Side-chain substitutions in a minibinder against cyanobacterial GrpE

The target was protein GrpE from Cyanophyceae, the nucleotide exchange factor for the chaperone DnaK. Its site was a largely helical, hydrophobic surface bordered by charged residues and a loop bearing aromatic side chains. The binder was an 82-residue miniprotein. All structures and rankings here came from computed models of the interface, not from measurement.

Target sequence: MSQSPRDRIAQRRQLQKQQSQIFLELLPVLDDLDRACNHWQQAQQQQQQQPADSSNWWRRLFPWTTQPTPDHPGELNAVVKSAYDGVSLIRQSLLDILERQAVTPIDTLGYPFDPSQMNAMGREASPEAPPNTVIKEILKGYRWQDRVLREAQVIVAEATDHQSSSS

Starting binder: SDLFIKLLKLFKKYNKATENFDSEELKKVSKEIDEFFKELDEEIENGEEDEDEEMQDVVKLAKLMKKYNKPVLDPLIKILSQ

Folding the sequences together gives this model.
Amino acid sequence: MSQSPRDRIAQRRQLQKQQSQIFLELLPVLDDLDRACNHWQQAQQQQQQQPADSSNWWRRLFPWTTQPTPDHPGELNAVVKSAYDGVSLIRQSLLDILERQAVTPIDTLGYPFDPSQMNAMGREASPEAPPNTVIKEILKGYRWQDRVLREAQVIVAEATDHQSSSS
Amino acid sequence: SDLFIKLLKLFKKYNKATENFDSEELKKVSKEIDEFFKELDEEIENGEEDEDEEMQDVVKLAKLMKKYNKPVLDPLIKILSQ
């Protein structure tokens, strides 16, 4: 006879606990990749919005330098594009790897606040959003299978009906 | 797993070096990337290769870094040298 049903259940729960701890240690890497994507996306957008008489968009990436204009401005454009493409593809590949393990982001923006998956860090007036709708995501949350691995950190719309008080 | 974690830490160093735009950090991470590629090649040649999904994921991520991220470093270092 092999293991009892109780022994198999206990062993499975211990393995899942260990696995969830590993996933928790990977989430900061995803957070860093999100920041890197935003950095290079902003650089790429600044590059595309340059005035015809300026090539100074790249100085926002390197504010401490006063060096002359690069010999080949197109080379710098390719550097920014390659950096953005690389970070974006790596981030997506890591998300795909985690999805195969049933780890997925929690849906937040535009959804009703859900205290089982989210932590409201504050409320802000938003005349266009229903009360308790998520209007900002400060930190992404993640689920693993049917569990919350890390709650999202969000800002929700404030209820404004009582603010139009007896004035 | 060991190679996977090393690769993720290495990419974190890459992102920090490019954000800081620091010549010594950029040169250091460039060397660390080269050493990682050598370590990865040795692990592949030592023959597990098999159907190990983690190794396949490491190889895919390393190829992306080699194609898109490593080539960013030399131009940035060159600009800093001017």
């Amino acid at each position: 006879m092999s293991q009892s049903p109780r022994d198999r259940i206990a062993q499975r729960r211990q393995l899942q606990k260990q696995q969830s701890q590993i996933f928790l240690e990977l989430l900061p890497v995803l957070d860093d990749l999100d920041r890197a994507c935003n950095h290079w996306q902003q650089a790429q957008q600044q590059q595309q919005q340059q005035p015809a008489d300026s090539s100074n968009w790249w100085r926002r990436l390197f504010p401490w330098t006063t060096q002359p204009t690069p010999d080949h401005p197109g080379e710098l454009n390719a550097v920014v594009k390659s950096a953005y493409d690389g970070v974006s593809l790596i981030r997506q590949s890591l998300l795909d790897i985690l999805e195969r393990q049933a780890v997925t982001p929690i849906d937040t923006l535009g959804y009703p606040f859900d205290p089982s998956q989210m932590n409201a860090m504050g409320r802000e007036a938003s005349p266009e959003a229903p009360p308790n709708t998520v209007i900002k995501e400060i930190l992404k949350g993640y689920r693993w299978q049917d569990r919350v691995l890390r709650e999202a950190q969000v800002i929700v719309a404030e209820a404004t009906d009582h603010q139009s008080s007896s004035s | 797993s060991d190679l996977f974690i090393k690769l993720l830490k290495l990419f974190k160093k890459y992102n920090k070096a490019t954000e800081n735009f620091d010549s010594e950090e950029l040169k250091k991470v460039s060397k660390e990337i080269d050493e990682f590629f050598k370590e990865l090649d040795e692990e592949i040649e030592n023959g597990e290769e098999d159907e190990d999904e983690e190794m396949q994921d490491v190889v895919k991520l390393a190829k992306l870094m080699k194609k898109y991220n490593k080539p960013v470093l030399d131009p940035l270092i060159k600009i800093l040298s001017q």

In the starting model, binder helix 1 ran past target L26, V29, D32 and W40, and the following loop met target F62 and W64. Binder helix 3 lay along the target from L76 to R100. Each variant was built on, and compared with, the baseline, the best design so far.

1. F4→I + F21→P + L76→H ranked lower than the starting design. Binder F4 had grazed target L26 and L94, F21 had rested on target F62 and W64, and L76 had met target V79. The variant could not be placed reliably, so its contacts were unknown. Proline's rigid backbone or histidine's polarity may have been unsuitable.

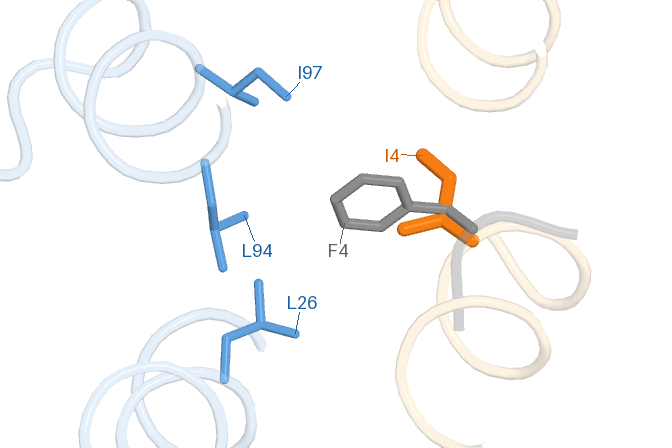
F4→I near target L26, L94 and I97, overlaid on the baseline pose, with the old side chain gray, the new one orange and target residues blue. Dashes in these pictures mark polar contacts in a single prediction; the text follows the consensus of the predictions, so the two can differ.

2. L8→S + F21→Y + K67→P ranked far lower and gave no dependable pose. Binder L8 had covered target L26 and V29, which a small, polar serine could hardly do. Tyrosine added a hydroxyl at the loop contact. K67 had no steady partner, but proline there could have broken helix 3.

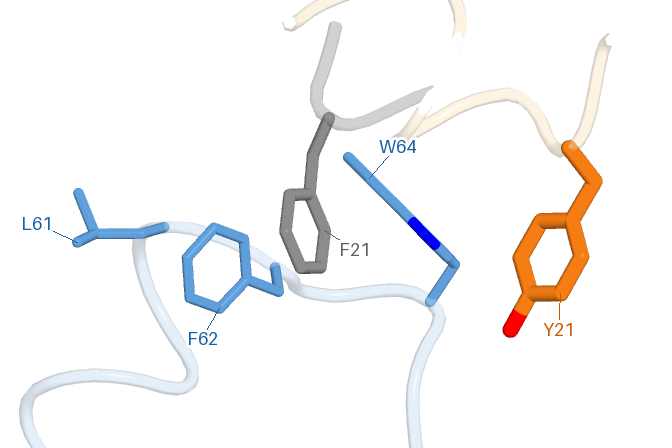
F21→Y near target L61, F62 and W64, overlaid on the baseline pose.

3. With F11→S + F21→Y + K60→F, the design fell far below the baseline. Binder F11 had leaned on target I90, while K60 only brushed target S93. The new arrangement was uncertain. Serine probably left I90 poorly covered, although tyrosine 21, shared with variant 2, was also suspect.

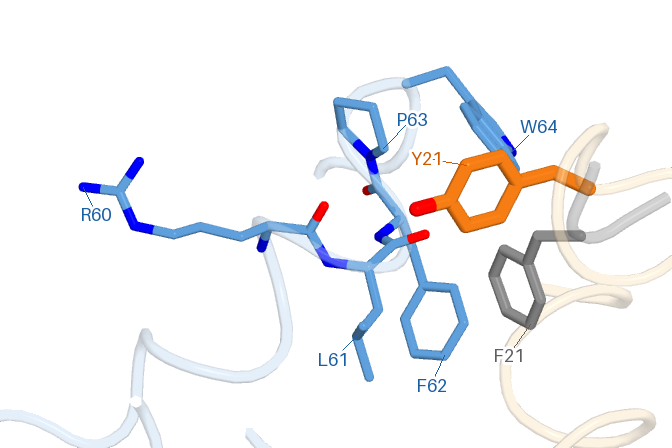
F21→Y beside the target loop from R60 to W64, overlaid on the baseline pose.

4. F11→R + Q82→L also ranked far lower, without a credible placement. Binder Q82 had scarcely reached target Q67, so arginine was the likelier cause: it would bring a charge against target I90, and burying a charge is costly.

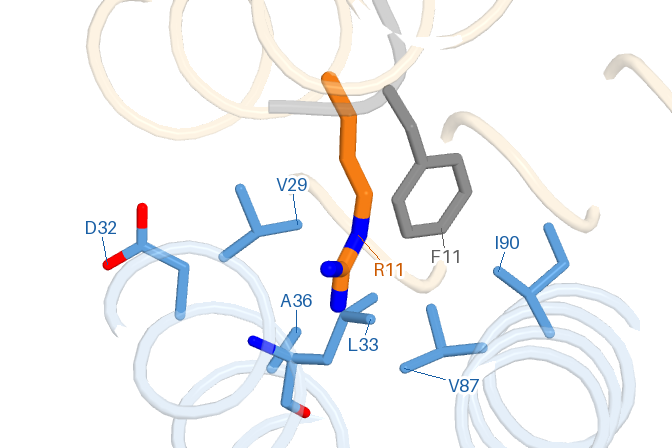
F11→R among target V29, L33, V87 and I90, overlaid on the baseline pose.

5. A much lower rank followed F11→W + N15→H + L61→K. Binder F11 and L61 had both contacted target I90, and N15 had lightly touched target D32, L33, A36 and V87. No trustworthy pose emerged. The larger side chains at 11 and 15 may have crowded the interface, and lysine put a charge in a nonpolar position.

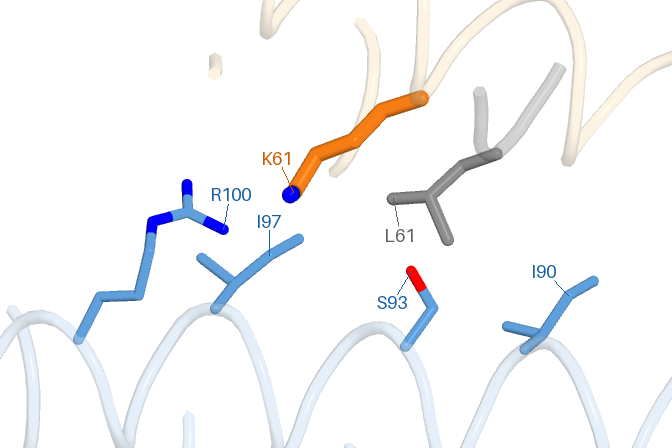
L61→K near target I90, S93, I97 and R100, overlaid on the baseline pose.

6. E19→I + F21→Q + N69→V ranked far below the baseline. Binder E19 had skimmed target H39 and W64, F21 had met the aromatic loop, and N69 had sat against target G86. Valine branches close to the backbone and might fit poorly over that glycine, but with the pose unresolved, no single cause could be identified.

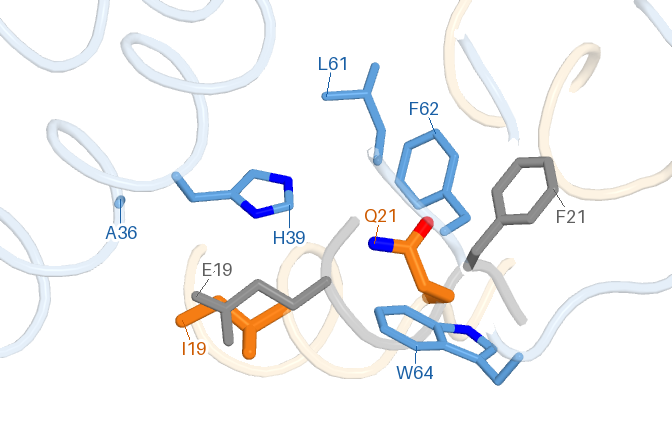
F21→Q and E19→I near target A36, H39, F62 and W64.

7. E19→M + N20→V + L61→Y likewise ranked far lower, and its position on the target was doubtful. Binder E19 and N20 had been peripheral, both just reaching target W64. Tyrosine may have been too bulky for the place leucine 61 had occupied against target I90.

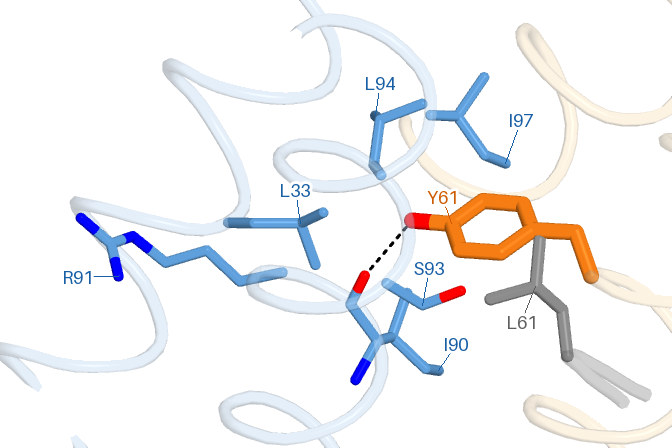
L61→Y near target I90, S93, L94 and I97.

8. F4→Y + F11→L + L64→H ranked lower. Binder L64 had lain across target L89 and I90, and F11 had also touched I90. Leucine kept position 11 nonpolar, whereas positions 4 and 64 gained polar groups beside hydrophobic target residues. The model was too uncertain to show which mattered.

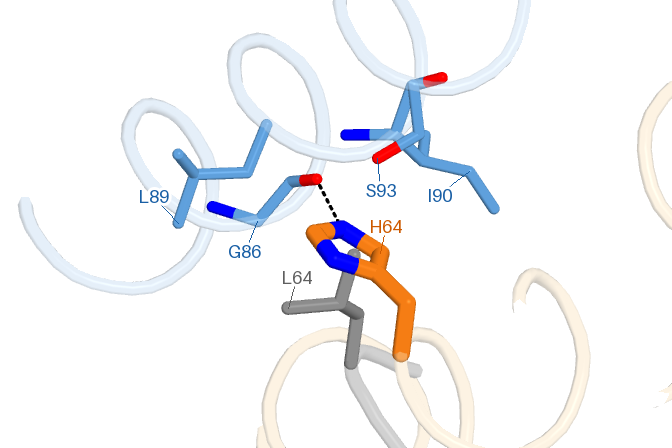
L64→H near target G86, L89, I90 and S93.

9. N15→A + N69→T placed lower than the baseline. Alanine 15 retained only a faint contact with target D32. Threonine 69 left target G86 and merely grazed target I90, while binder L64 lost its contact with I90. Both asparagines had offered an amide able to hydrogen-bond, and the shorter replacements apparently filled their places less well.

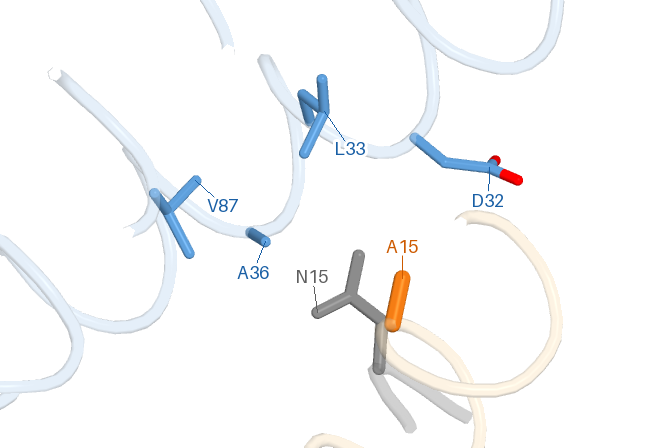
N15→A near target D32, L33, A36 and V87.

10. E19→R + E53→D + L64→K ranked higher and became the baseline. Lysine 64 traded leucine's contacts with target L89 and I90 for a hydrogen bond to target S93, and binder L8 gained target L94. Arginine 19 sat near the like charge of target R35, while aspartate 53 lost a marginal contact with target R100. Lysine, whose long chain can carry a polar tip to the edge of a hydrophobic patch, was thus the most plausible contributor, though it was not tested alone.

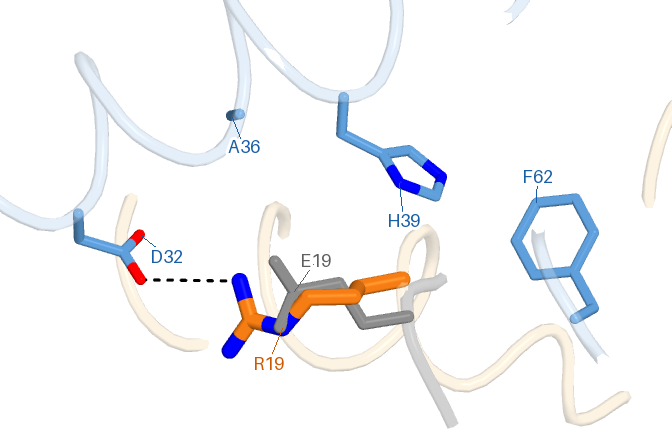
E19→R near target D32, A36, H39 and F62.

11. R19→I + D53→E ranked higher still, and both were carried forward. Isoleucine removed the likely repulsion from target R35 and settled against target A36 and H39. The restored glutamate, one carbon longer than aspartate, formed a salt bridge with target R100, although binder L61 lost touch with target I90. Isoleucine 19 had also appeared in variant 6, suggesting that the earlier drop arose from the accompanying residues.

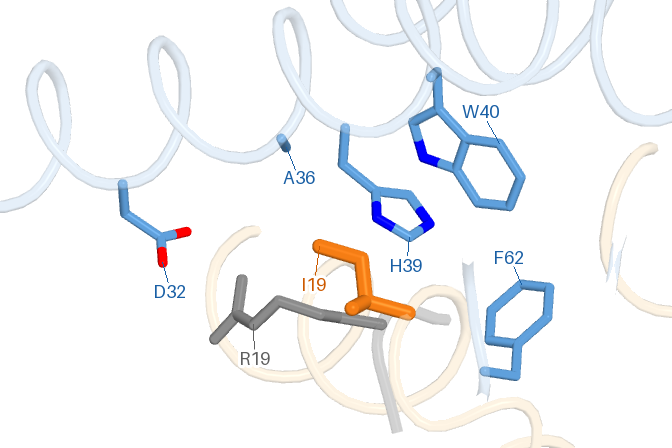
R19→I near target A36, H39 and W40.

12. L8→M + L61→K + I79→V ranked far lower than this new baseline. Binder L8 had contacted target L26, V29 and L94, L61 had met target I97, and I79 had touched target P70, E75 and L76. No reliable pose remained. As in variant 5, lysine 61 brought charge to a hydrophobic surface, but flexible methionine or smaller valine could also have loosened the fit.

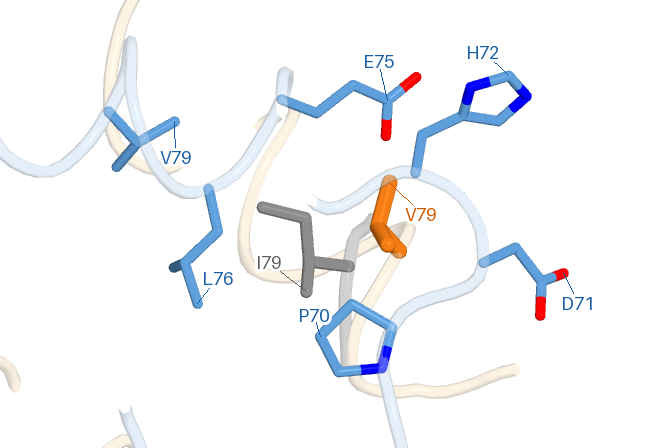
I79→V near target P70, E75, L76 and V79, overlaid on the baseline pose.

13. For Y68→W + I79→N + L80→Y, the rank was far lower. Tryptophan 68 shifted from target L89 to G86 and I90. Asparagine 79 gave up target E75 and L76 and hydrogen-bonded to the backbone of target D71 and H72, as tyrosine 80 did to that of target P68. Helix 1 gained contacts with target I97 and W40, but binder N15 lost its hydrogen bond to target D32 and its contact with A36, and N20 lost a backbone hydrogen bond to target W64. The new bonds, made to a probably flexible loop, seemingly failed to compensate.

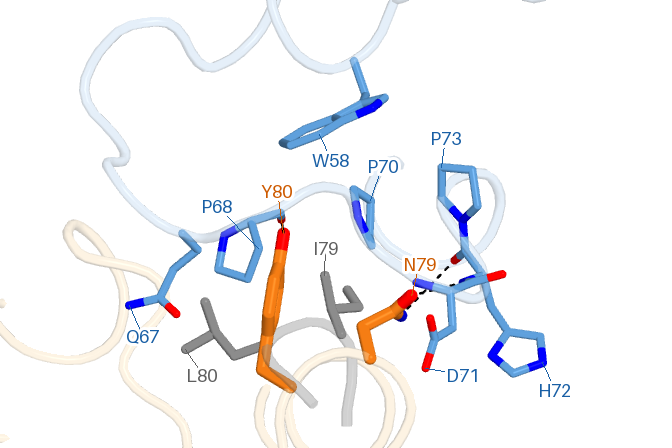
I79→N and L80→Y beside target Q67, P68, P70, D71 and H72.

14. L8→I + K64→V + V72→I came out far lower. Isoleucine 8 kept leucine's partners, and isoleucine 72 added target V79. Valine 64 touched target L89 and I90 but could not hydrogen-bond to S93. Binder K12 gained a salt bridge with target D32 and Y68 a backbone hydrogen bond to target S82, while N15 lost its bond to D32 and N69 its bond to target G86. These losses, or the modest helix propensity of β-branched residues, may have contributed, but the contacts did not fully explain so large a fall.

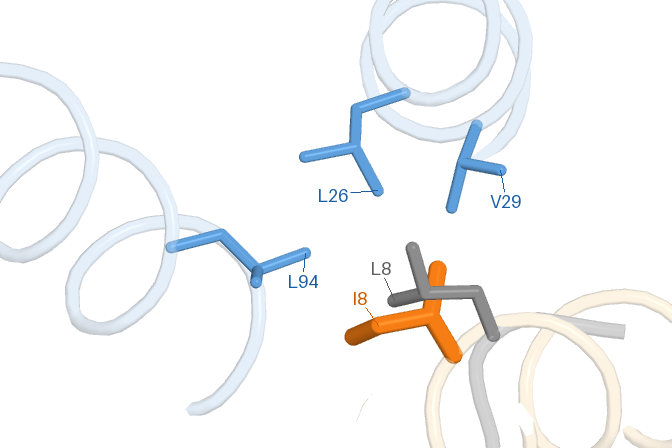
L8→I against target L26, V29 and L94.

15. F11→I + K12→M + F21→N ranked higher, and all three were kept. Isoleucine 11 contacted target L33 as well as I90. Methionine 12 lay against target V29 and D32, where lysine had only brushed D32. Asparagine 21 met target W64 as well as F62, so an aromatic ring was not essential there. Binder L61 regained target I90, while N20 lost its bond to target W64 and P75 its contact with target V79. Closer nonpolar packing along helix 1 was a reasonable explanation, though no substitution was isolated.

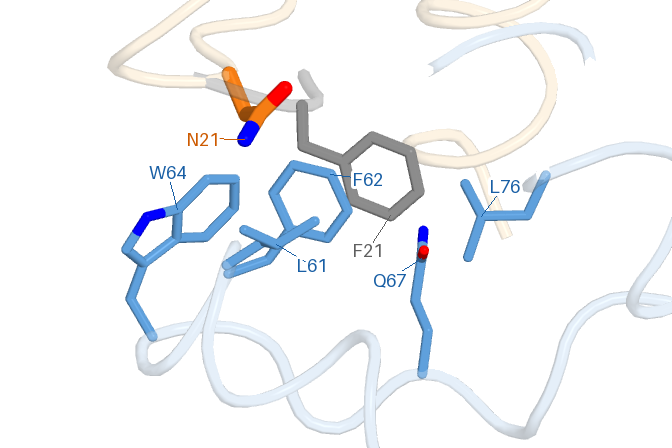
F21→N beside target L61, F62 and W64.

Variant 15 was the best design overall, with a confidently predicted interface and a rank far above the start. It carried F11→I + K12→M + E19→I + F21→N + L64→K.

Final binder: SDLFIKLLKLIMKYNKATINNDSEELKKVSKEIDEFFKELDEEIENGEEDEDEEMQDVVKLAKKMKKYNKPVLDPLIKILSQ

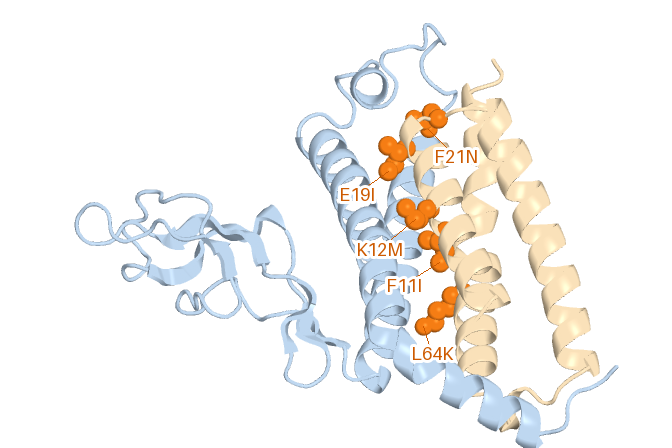
The final complex, with the target pale blue, the binder pale orange and side chains that differ from the start as orange spheres.

The predictions favored hydrophobic cover for target L26, V29, L33, I90, L94 and I97, supplied by binder F4, L8, I11, M12 and L61. Binder I19 extended it to target A36 and H39, and Y68, V72 and I79 continued it along the target from L89 to L76. Polar partners were favored around this core: binder N15 for target D32, K64 for S93, N69 for the G86 backbone, and acidic E53 and D57 for R100. Binder N21 suited the target's aromatic loop.

The predictions argued against charge or extra bulk at binder positions 11 and 61, positive charge near target R35, proline within helix 3, and replacing L8, N15 or N69. Even the conservative leucine at 11 and isoleucine at 8 appeared in lower-ranked variants. Because substitutions were always combined, these preferences remain inferences about predicted binding.